The antibody Fv described here covers a mostly helical face of a NYN domain-containing protein from an unclassified member of the Euryarchaeota, together with an adjoining strand and loop. The surface mixes tyrosines and aliphatic side chains with polar and acidic ones. All structures are computed, and every effect on binding comes from a calculated interface score rather than an experiment.

Target sequence: MESHTFHTIKNCLGKKVDALKLAKLLSTGRNVAQVHYFSSEDPSNLKQKRYHDYLERSGILVHTYPLVERQAKIYCPTCHSEVKPYCEKCNLPVELPPHKSKTIDIDLATTIQYTAPQYDEAMIVSGDQDFVPVIKYIRSQLGKRVTIAAFKKTLSYVLERNCNEKIELDDKIPEFCL

Starting Fv: VH: QVQLVQSGAEVKKPGSSVKVSCKASGGNINNYFISWVRQAPGQGLEWMGWIFRALGLTNYAQKFQGRVIITADESSNTAYMELNSLKSEDTAVYYCAKMELVDSSSRNSPPVLALLIWGQGTMVTVSS VL: DIVLTQTPLSLPVSLGDQASISCRSSQSVVDKYGNNYLHWYLQKPGQSPKLLIYKASDRFSGVPDRFSGSGSGTDFTLKISRVEAEDLGVYFCSQEGKGYTYTFGAGTKLELK

The predicted pose of the binder on its target:
Amino acid sequence: MESHTFHTIKNCLGKKVDALKLAKLLSTGRNVAQVHYFSSEDPSNLKQKRYHDYLERSGILVHTYPLVERQAKIYCPTCHSEVKPYCEKCNLPVELPPHKSKTIDIDLATTIQYTAPQYDEAMIVSGDQDFVPVIKYIRSQLGKRVTIAAFKKTLSYVLERNCNEKIELDDKIPEFCL
Amino acid sequence: QVQLVQSGAEVKKPGSSVKVSCKASGGNINNYFISWVRQAPGQGLEWMGWIFRALGLTNYAQKFQGRVIITADESSNTAYMELNSLKSEDTAVYYCAKMELVDSSSRNSPPVLALLIWGQGTMVTVSS
Amino acid sequence: DIVLTQTPLSLPVSLGDQASISCRSSQSVVDKYGNNYLHWYLQKPGQSPKLLIYKASDRFSGVPDRFSGSGSGTDFTLKISRVEAEDLGVYFCSQEGKGYTYTFGAGTKLELK
């Protein structure tokens, strides 16, 4: 059984997770085809760059998304023109908060879809229930098994109900923290 | 092989909207990445956006954000592109295209997707 | 925003000529693995575009070996060693961005003298 691991967990109860150690721990009893690691990219953070280089030299496929924030935009539901909000009292423009890129969701989806011939199992290292649609897609449309690895505190009930197998990481923390 | 068949030509007035359809002849369109690309007469190609309906994902070109809505309907196996607040500069042939893997992911490279299967195009004319 | 500049915009040829088309990107399109996300399409008269070359130099399945692509970073070239009648049309370079976004050059029309 060939396994792909999709790693998104960054913290170890206040300490940083070592994705390589965690991938090795989770590989026990599996033929691991690929390990995918998802992170934001900060060009000014040399420590992050060196860590990403270390992961890549170790055979992990590192996926980054830009930190460039996009200006949030609002559109009229009737005429579809861009709406620029302003204060009615002082008639000054109000700047909207920046809009974060969704590149990581897109990159994850395309990777899962187009590497499917290479794996029988997807291991998702996350407790985030936002992965439920992805899990359902992998199981029902791709016909692959899904295993979730997460901390018990962060593992949502909905996520747990939708996977084939779960691994609780809590008692293994000393083995994969930096 | 999947074929994409688009709706017929349309003539629209400025300020109105157009909704072009793109029916897949096989497979399940929800599982396809479907892009929309337009080409003004005598001009180049302009990518507008894509949909991957199975995961509720869309991605729109910045120029069209807020004016374009791309949808797909599983029961009819059809994708749609709606362009609102039309102007004369929106006169173009509108294509749907299925994105396909042309280079699979390897240990050191992400997948490469290209616009491989194209519909026949739909001429949309916006005139007063 | 990446801008792709193609030259020439029109390239008159005789059959059997060698043709060369340039595409210059305003920003580098090479990733950290050395892949150039620059593709070439041909649109024949009355037809939809078709892929010729992906990743700057790799021919798509069924594309004759008289087509070759080269370049890296910002400067790319498509060459046709011996132009045939079926090669006439408009050639577009295209950039594939993260999140599978696409940008096209303005096109180069390859046409008979």

Residues are numbered sequentially along each chain, not by an antibody scheme. In the starting model, heavy F33, W50, L101 and L113 and light Y100 cover the target helix bearing I106, T110 and Y114. Heavy F52, A54 and L55 gather around target Y137, while the light chain reaches target E56 and T64. The starting design serves as the running best until a mutant surpasses it.

## Mutant 1

Heavy L101I/S104T with light Y33P leaves predicted affinity essentially unchanged, and the starting design is retained. In CDR-H3, heavy I101 rests against target Y114 as the leucine did, and heavy T104 remains peripheral. Proline at light 33, in CDR-L1, gives up the tyrosine's hydrogen bond and packing with target E56, suggesting that these are dispensable or offset here.

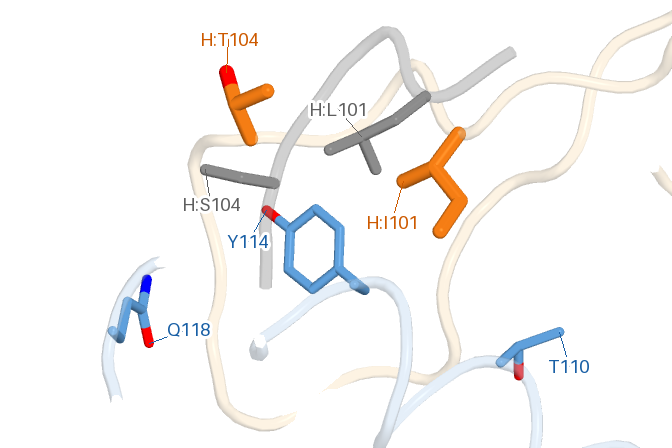
Heavy L101I/S104T near target T110, Y114 and Q118, with old side chains in gray, new ones in orange and target residues in blue. Throughout, dashed lines are the polar contacts of just the one model drawn; the description keeps to bonds found in a majority of the models.

## Mutant 2

The heavy W50A/L101I/P111W mutant is inferior by the score and is not kept. Tryptophan at heavy 111 gives CDR-H3 new contact with target T110, T111, Y114 and T115, and heavy I101 still meets Y114. In CDR-H2, however, alanine at heavy 50 cannot reach target I106 as the tryptophan did. Losing that hydrophobic cover may outweigh the gain.

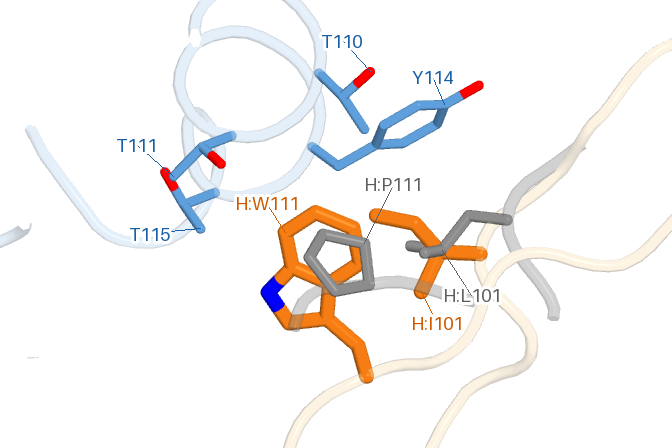
Heavy P111W/L101I beside target T110, T111, Y114 and T115.

## Mutant 3

With heavy N31I and light K98Y, predicted affinity is higher, and this mutant becomes the running best. In CDR-H1, heavy I31 keeps the backbone hydrogen bond to target Q113 and lies against target Y137 and Q141, while heavy N28 takes over hydrogen bonding to Q141. In CDR-L3, light Y98 trades the lysine's bond to the target T64 backbone for packing against target Y65 and P66, whose rings suit an aromatic partner. Added nonpolar contact at either site could explain the gain, which comes despite the loss of a salt bridge between light K32 and target E56.

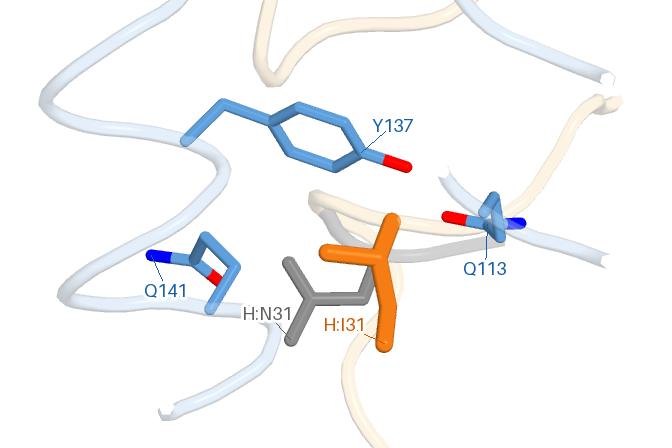
Heavy N31I with target Q113, Y137 and Q141.

## Mutant 4

Combining heavy I31H with light Y33L/Y98F gives much lower predicted affinity than the running best. Heavy H31 hydrogen bonds to target Q141, but its backbone bond to target Q113 is gone, as is the heavy N28 bond to Q141. Light L33 cannot hydrogen bond to target E56, and light F98 leaves target Y65 and P66, only grazing T103. The cost may be spread over both chains.

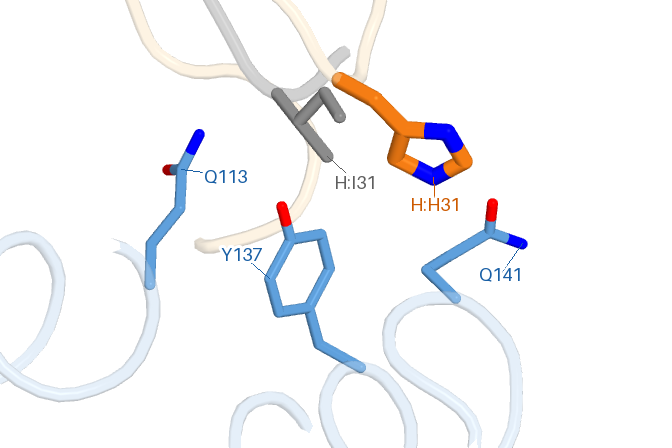
Heavy I31H alongside target Q113, Y137 and Q141.

## Mutant 5

Heavy N28H plus light Y33R/Y98S is inferior to the running best by the score. Heavy H28, in CDR-H1, loses the bond to target Q141, and light R33 makes no lasting contact, although its charge complements target E56. Serine at light 98 is probably too small to cover target Y65 and P66, and merely brushes T103.

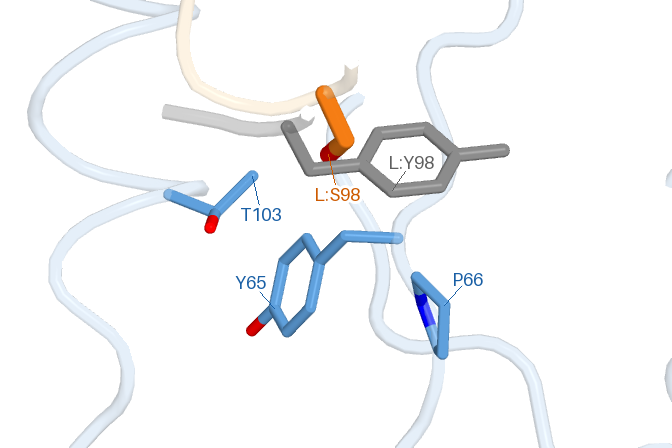
Light Y98S near target Y65, P66 and T103.

## Mutant 6

Predicted affinity is lower for heavy N28I with light Y98F. Here the phenylalanine stays against target Y65 and P66, so that contact does not strictly require the hydroxyl. The isoleucine side chain cannot hydrogen bond to target Q141, a plausible cause of the decline, although heavy L57 also parts from target D105.

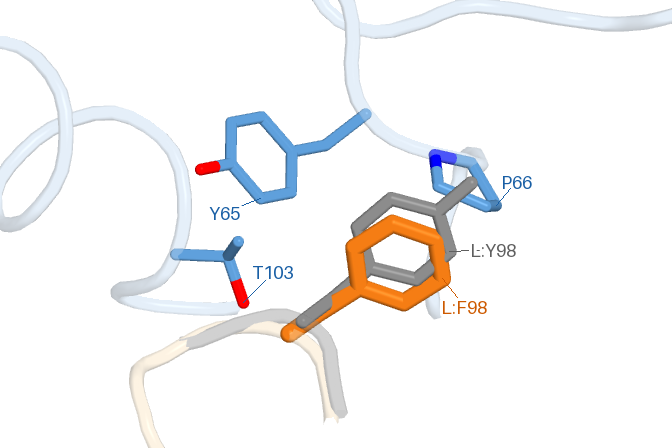
Light Y98F with target Y65, P66 and T103.

## Mutant 7

Heavy I31F/N59S together with light Y100F is far inferior by the score. Heavy F31 still touches target Y137 and Q141 but, like histidine, loses the backbone bond to target Q113 and the neighbouring heavy N28 bond to Q141. A ring may fit this position poorly. The shorter heavy S59, in CDR-H2, drops a hydrogen bond to target R70, whereas light F100, in CDR-L3, preserves contact with target I106 and T110.

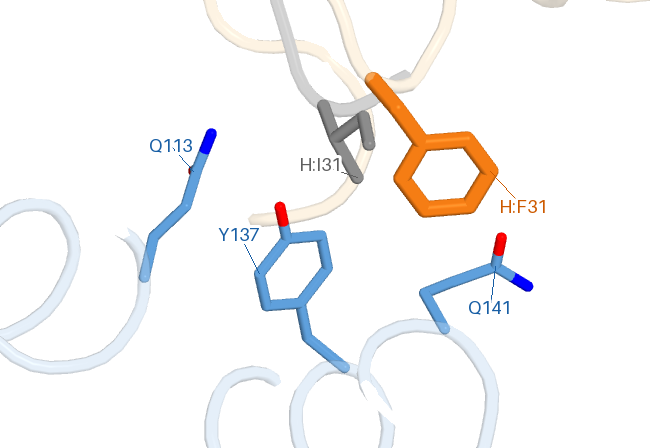
Heavy I31F beside target Q113, Y137 and Q141.

## Mutant 8

Pairing heavy R107K with light Y33R lowers predicted affinity. Light R33 now forms a salt bridge with target E56 and a hydrogen bond to the target V62 backbone. In CDR-H3, heavy K107 loses the arginine's contact with target L61, and heavy L113 leaves target Y114. Lysine keeps the charge, so the broad guanidinium group may be what suits this site.

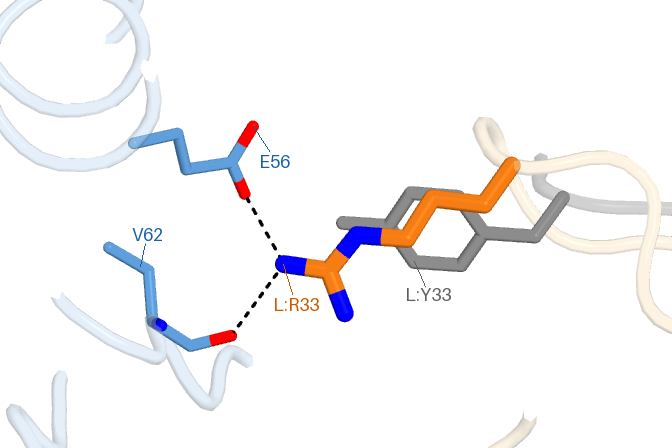
Light Y33R with target E56 and V62.

## Mutant 9

For heavy A54S/N59A/P110Y, predicted affinity is much lower. Serine at heavy 54, in CDR-H2, largely withdraws from target Y137, whose ring may prefer alanine's nonpolar methyl. Heavy A59 cannot hydrogen bond to target R70, and heavy Y110 in CDR-H3, like the proline, only skims target D107. Heavy N28 also loses target Q141. Both replacements of heavy N59 accompany large declines, though neither occurs alone.

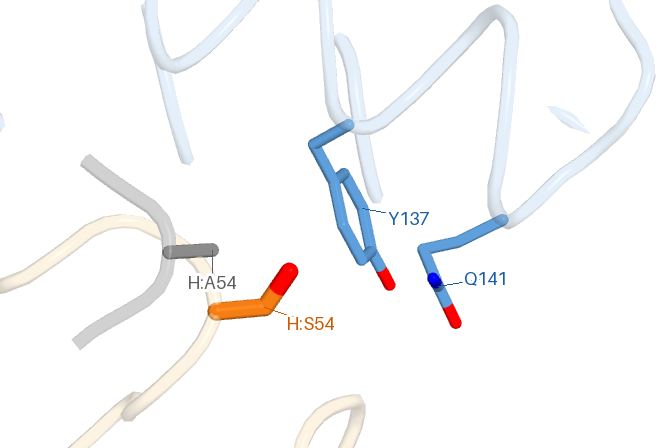
Heavy A54S near target Y137 and Q141.

## Mutant 10

The score places heavy L57Y with light Y98I below the running best. Heavy Y57, in CDR-H2, meets target D105 and I106 as the leucine did, and light I98 retains target Y65 and P66 while adding T103. These contacts do not explain the decline. Elsewhere, hydrogen bonds from heavy N28 to target Q141 and from heavy Q65 to target Y75 disappear.

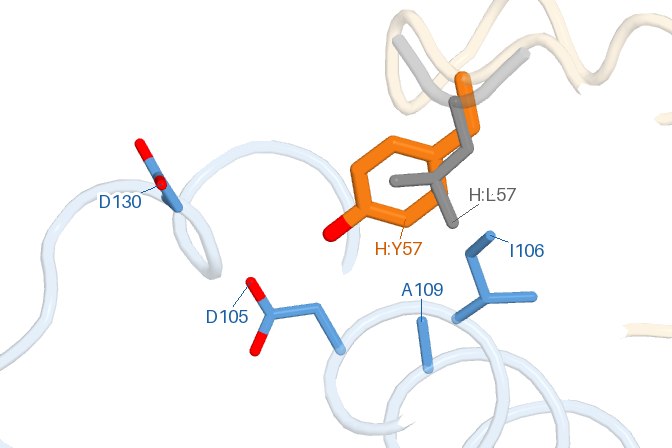
Heavy L57Y among target D105, I106, A109 and D130.

## Mutant 11

Heavy N28Q/R107Y with light K32L proves far inferior by the score. Glutamine keeps the amide at heavy 28 yet hardly meets target Q141, suggesting that side-chain length matters. Heavy Y107 makes only glancing contact with target Q34 and L61, and light L32, in CDR-L1, loses the lysine's already marginal contacts. Two positive charges are also removed, which may contribute.

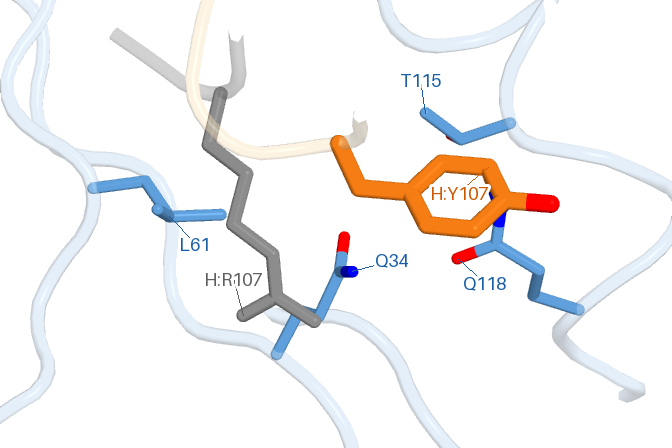
Heavy R107Y near target Q34, L61, T115 and Q118.

## Mutant 12

Predicted affinity is much lower with heavy A54Q/L101Y/R107F. The complex cannot be modelled reliably, so its contacts are unknown. The original residues lay against target Y137, Y114 and L61, respectively. Larger side chains at heavy 54 and 101 might crowd the target tyrosines, but no single mutation can be blamed.

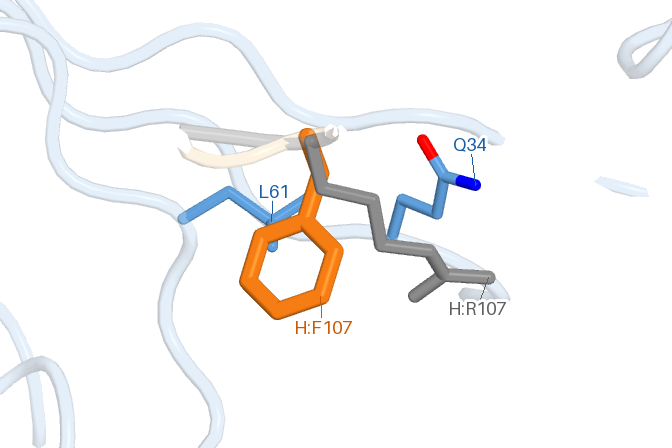
Heavy R107F near target Q34 and L61, with the mutant overlaid on the earlier design's pose.

## Mutant 13

Heavy F33Y with light Y100F is far inferior to the running best by the score. In CDR-H1, the added hydroxyl turns packing against target T110 into a hydrogen bond, which may not repay the cost of burying a polar group. Light F100 still covers target I106 and T110, but heavy N28 loses target Q141 and heavy R107 loses target L61. Light Y100F also appears in the far inferior mutant 7, so its missing hydroxyl could matter too.

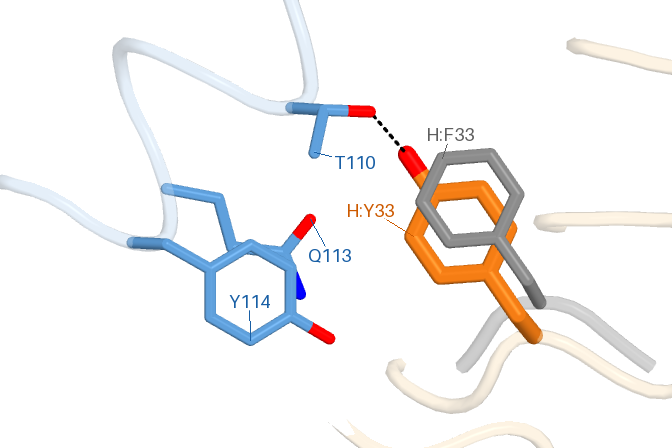
Heavy F33Y beside target T110, Q113 and Y114.

## Mutant 14

Introducing heavy L55E and light Y98V sharply lowers predicted affinity. No dependable binding orientation emerges. In the running best, heavy L55 of CDR-H2 sits among target A109, P133, V134 and Y137, a hydrophobic patch where a carboxylate would probably be costly to bury. Valine also removes the ring that faced target Y65 and P66.

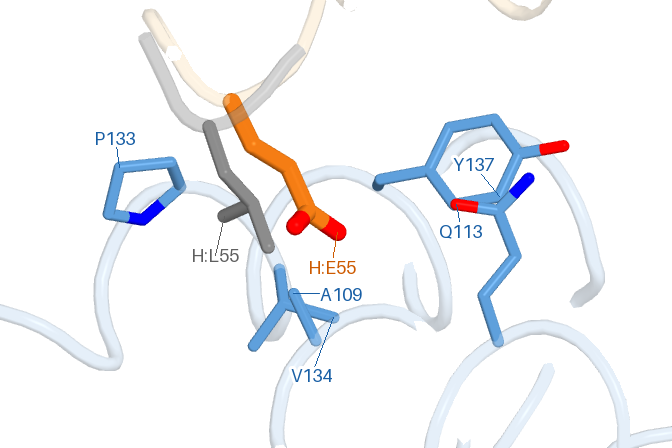
Heavy L55E with target A109, Q113, P133, V134 and Y137.

## Mutant 15

The heavy T58S/N108R/P111L mutant is far superior by the score and becomes the running best. In CDR-H3, the asparagine and proline had scarcely engaged the target. Heavy R108 now lies along target E56 and L61 and forms a salt bridge with E56, while heavy L111 settles against target T110 and Y114. Heavy F33 also gains target A109 and Q113, although heavy I31, L55 and L57 shed some packing. Neither residue at heavy 58, in CDR-H2, makes lasting contact, so the gain probably comes from the CDR-H3 pair, whose shares cannot be separated.

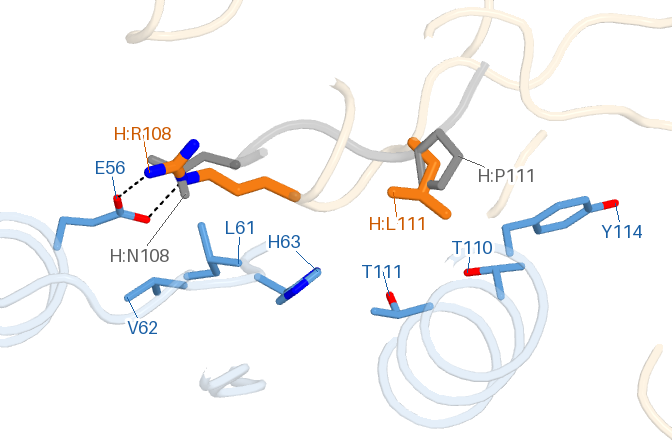
Heavy N108R/P111L with target E56, L61, T110 and Y114.

## Final design and target preferences

The best design overall carries heavy N31I/T58S/N108R/P111L and light K98Y. Its interface is modelled with confidence, and its predicted affinity is much higher than that of the starting design.

Final Fv: VH: QVQLVQSGAEVKKPGSSVKVSCKASGGNINIYFISWVRQAPGQGLEWMGWIFRALGLSNYAQKFQGRVIITADESSNTAYMELNSLKSEDTAVYYCAKMELVDSSSRRSPLVLALLIWGQGTMVTVSS VL: DIVLTQTPLSLPVSLGDQASISCRSSQSVVDKYGNNYLHWYLQKPGQSPKLLIYKASDRFSGVPDRFSGSGSGTDFTLKISRVEAEDLGVYFCSQEGYGYTYTFGAGTKLELK

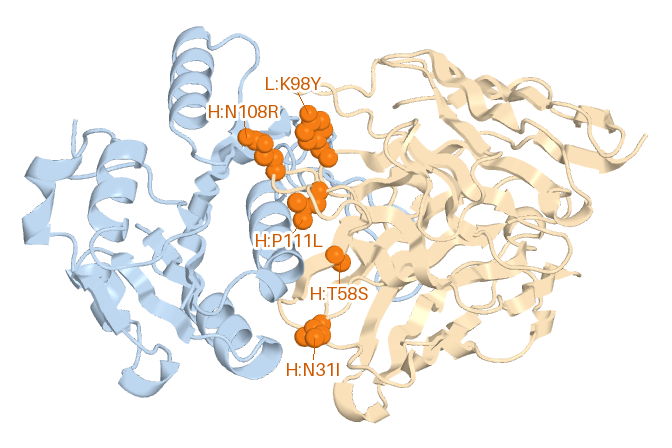
The final complex, with the target in pale blue, the Fv in pale orange and side chains that differ from the start as orange spheres.

The predictions favor hydrophobic cover for the target helix bearing I106, T110 and Y114, supplied by heavy F33, W50, L101, L111 and L113 and light Y100. Around target V134, Y137 and Q141, they favor nonpolar heavy I31, F52, A54 and L55, with heavy N28 hydrogen bonding to Q141 and the heavy I31 backbone to target Q113. Target E56 and L61 appear to suit arginines at heavy 107 and 108, which combine packing with, at 108, a salt bridge. Target Y65 and P66 are best served by tyrosine at light 98.

The predictions disfavor rings at heavy 31, added polarity at heavy 33, 54 or 55, truncation of heavy W50 or N59, and replacement of heavy N28, heavy R107 or light Y100. Because every mutant combines several mutations, these preferences are inferences about individual positions.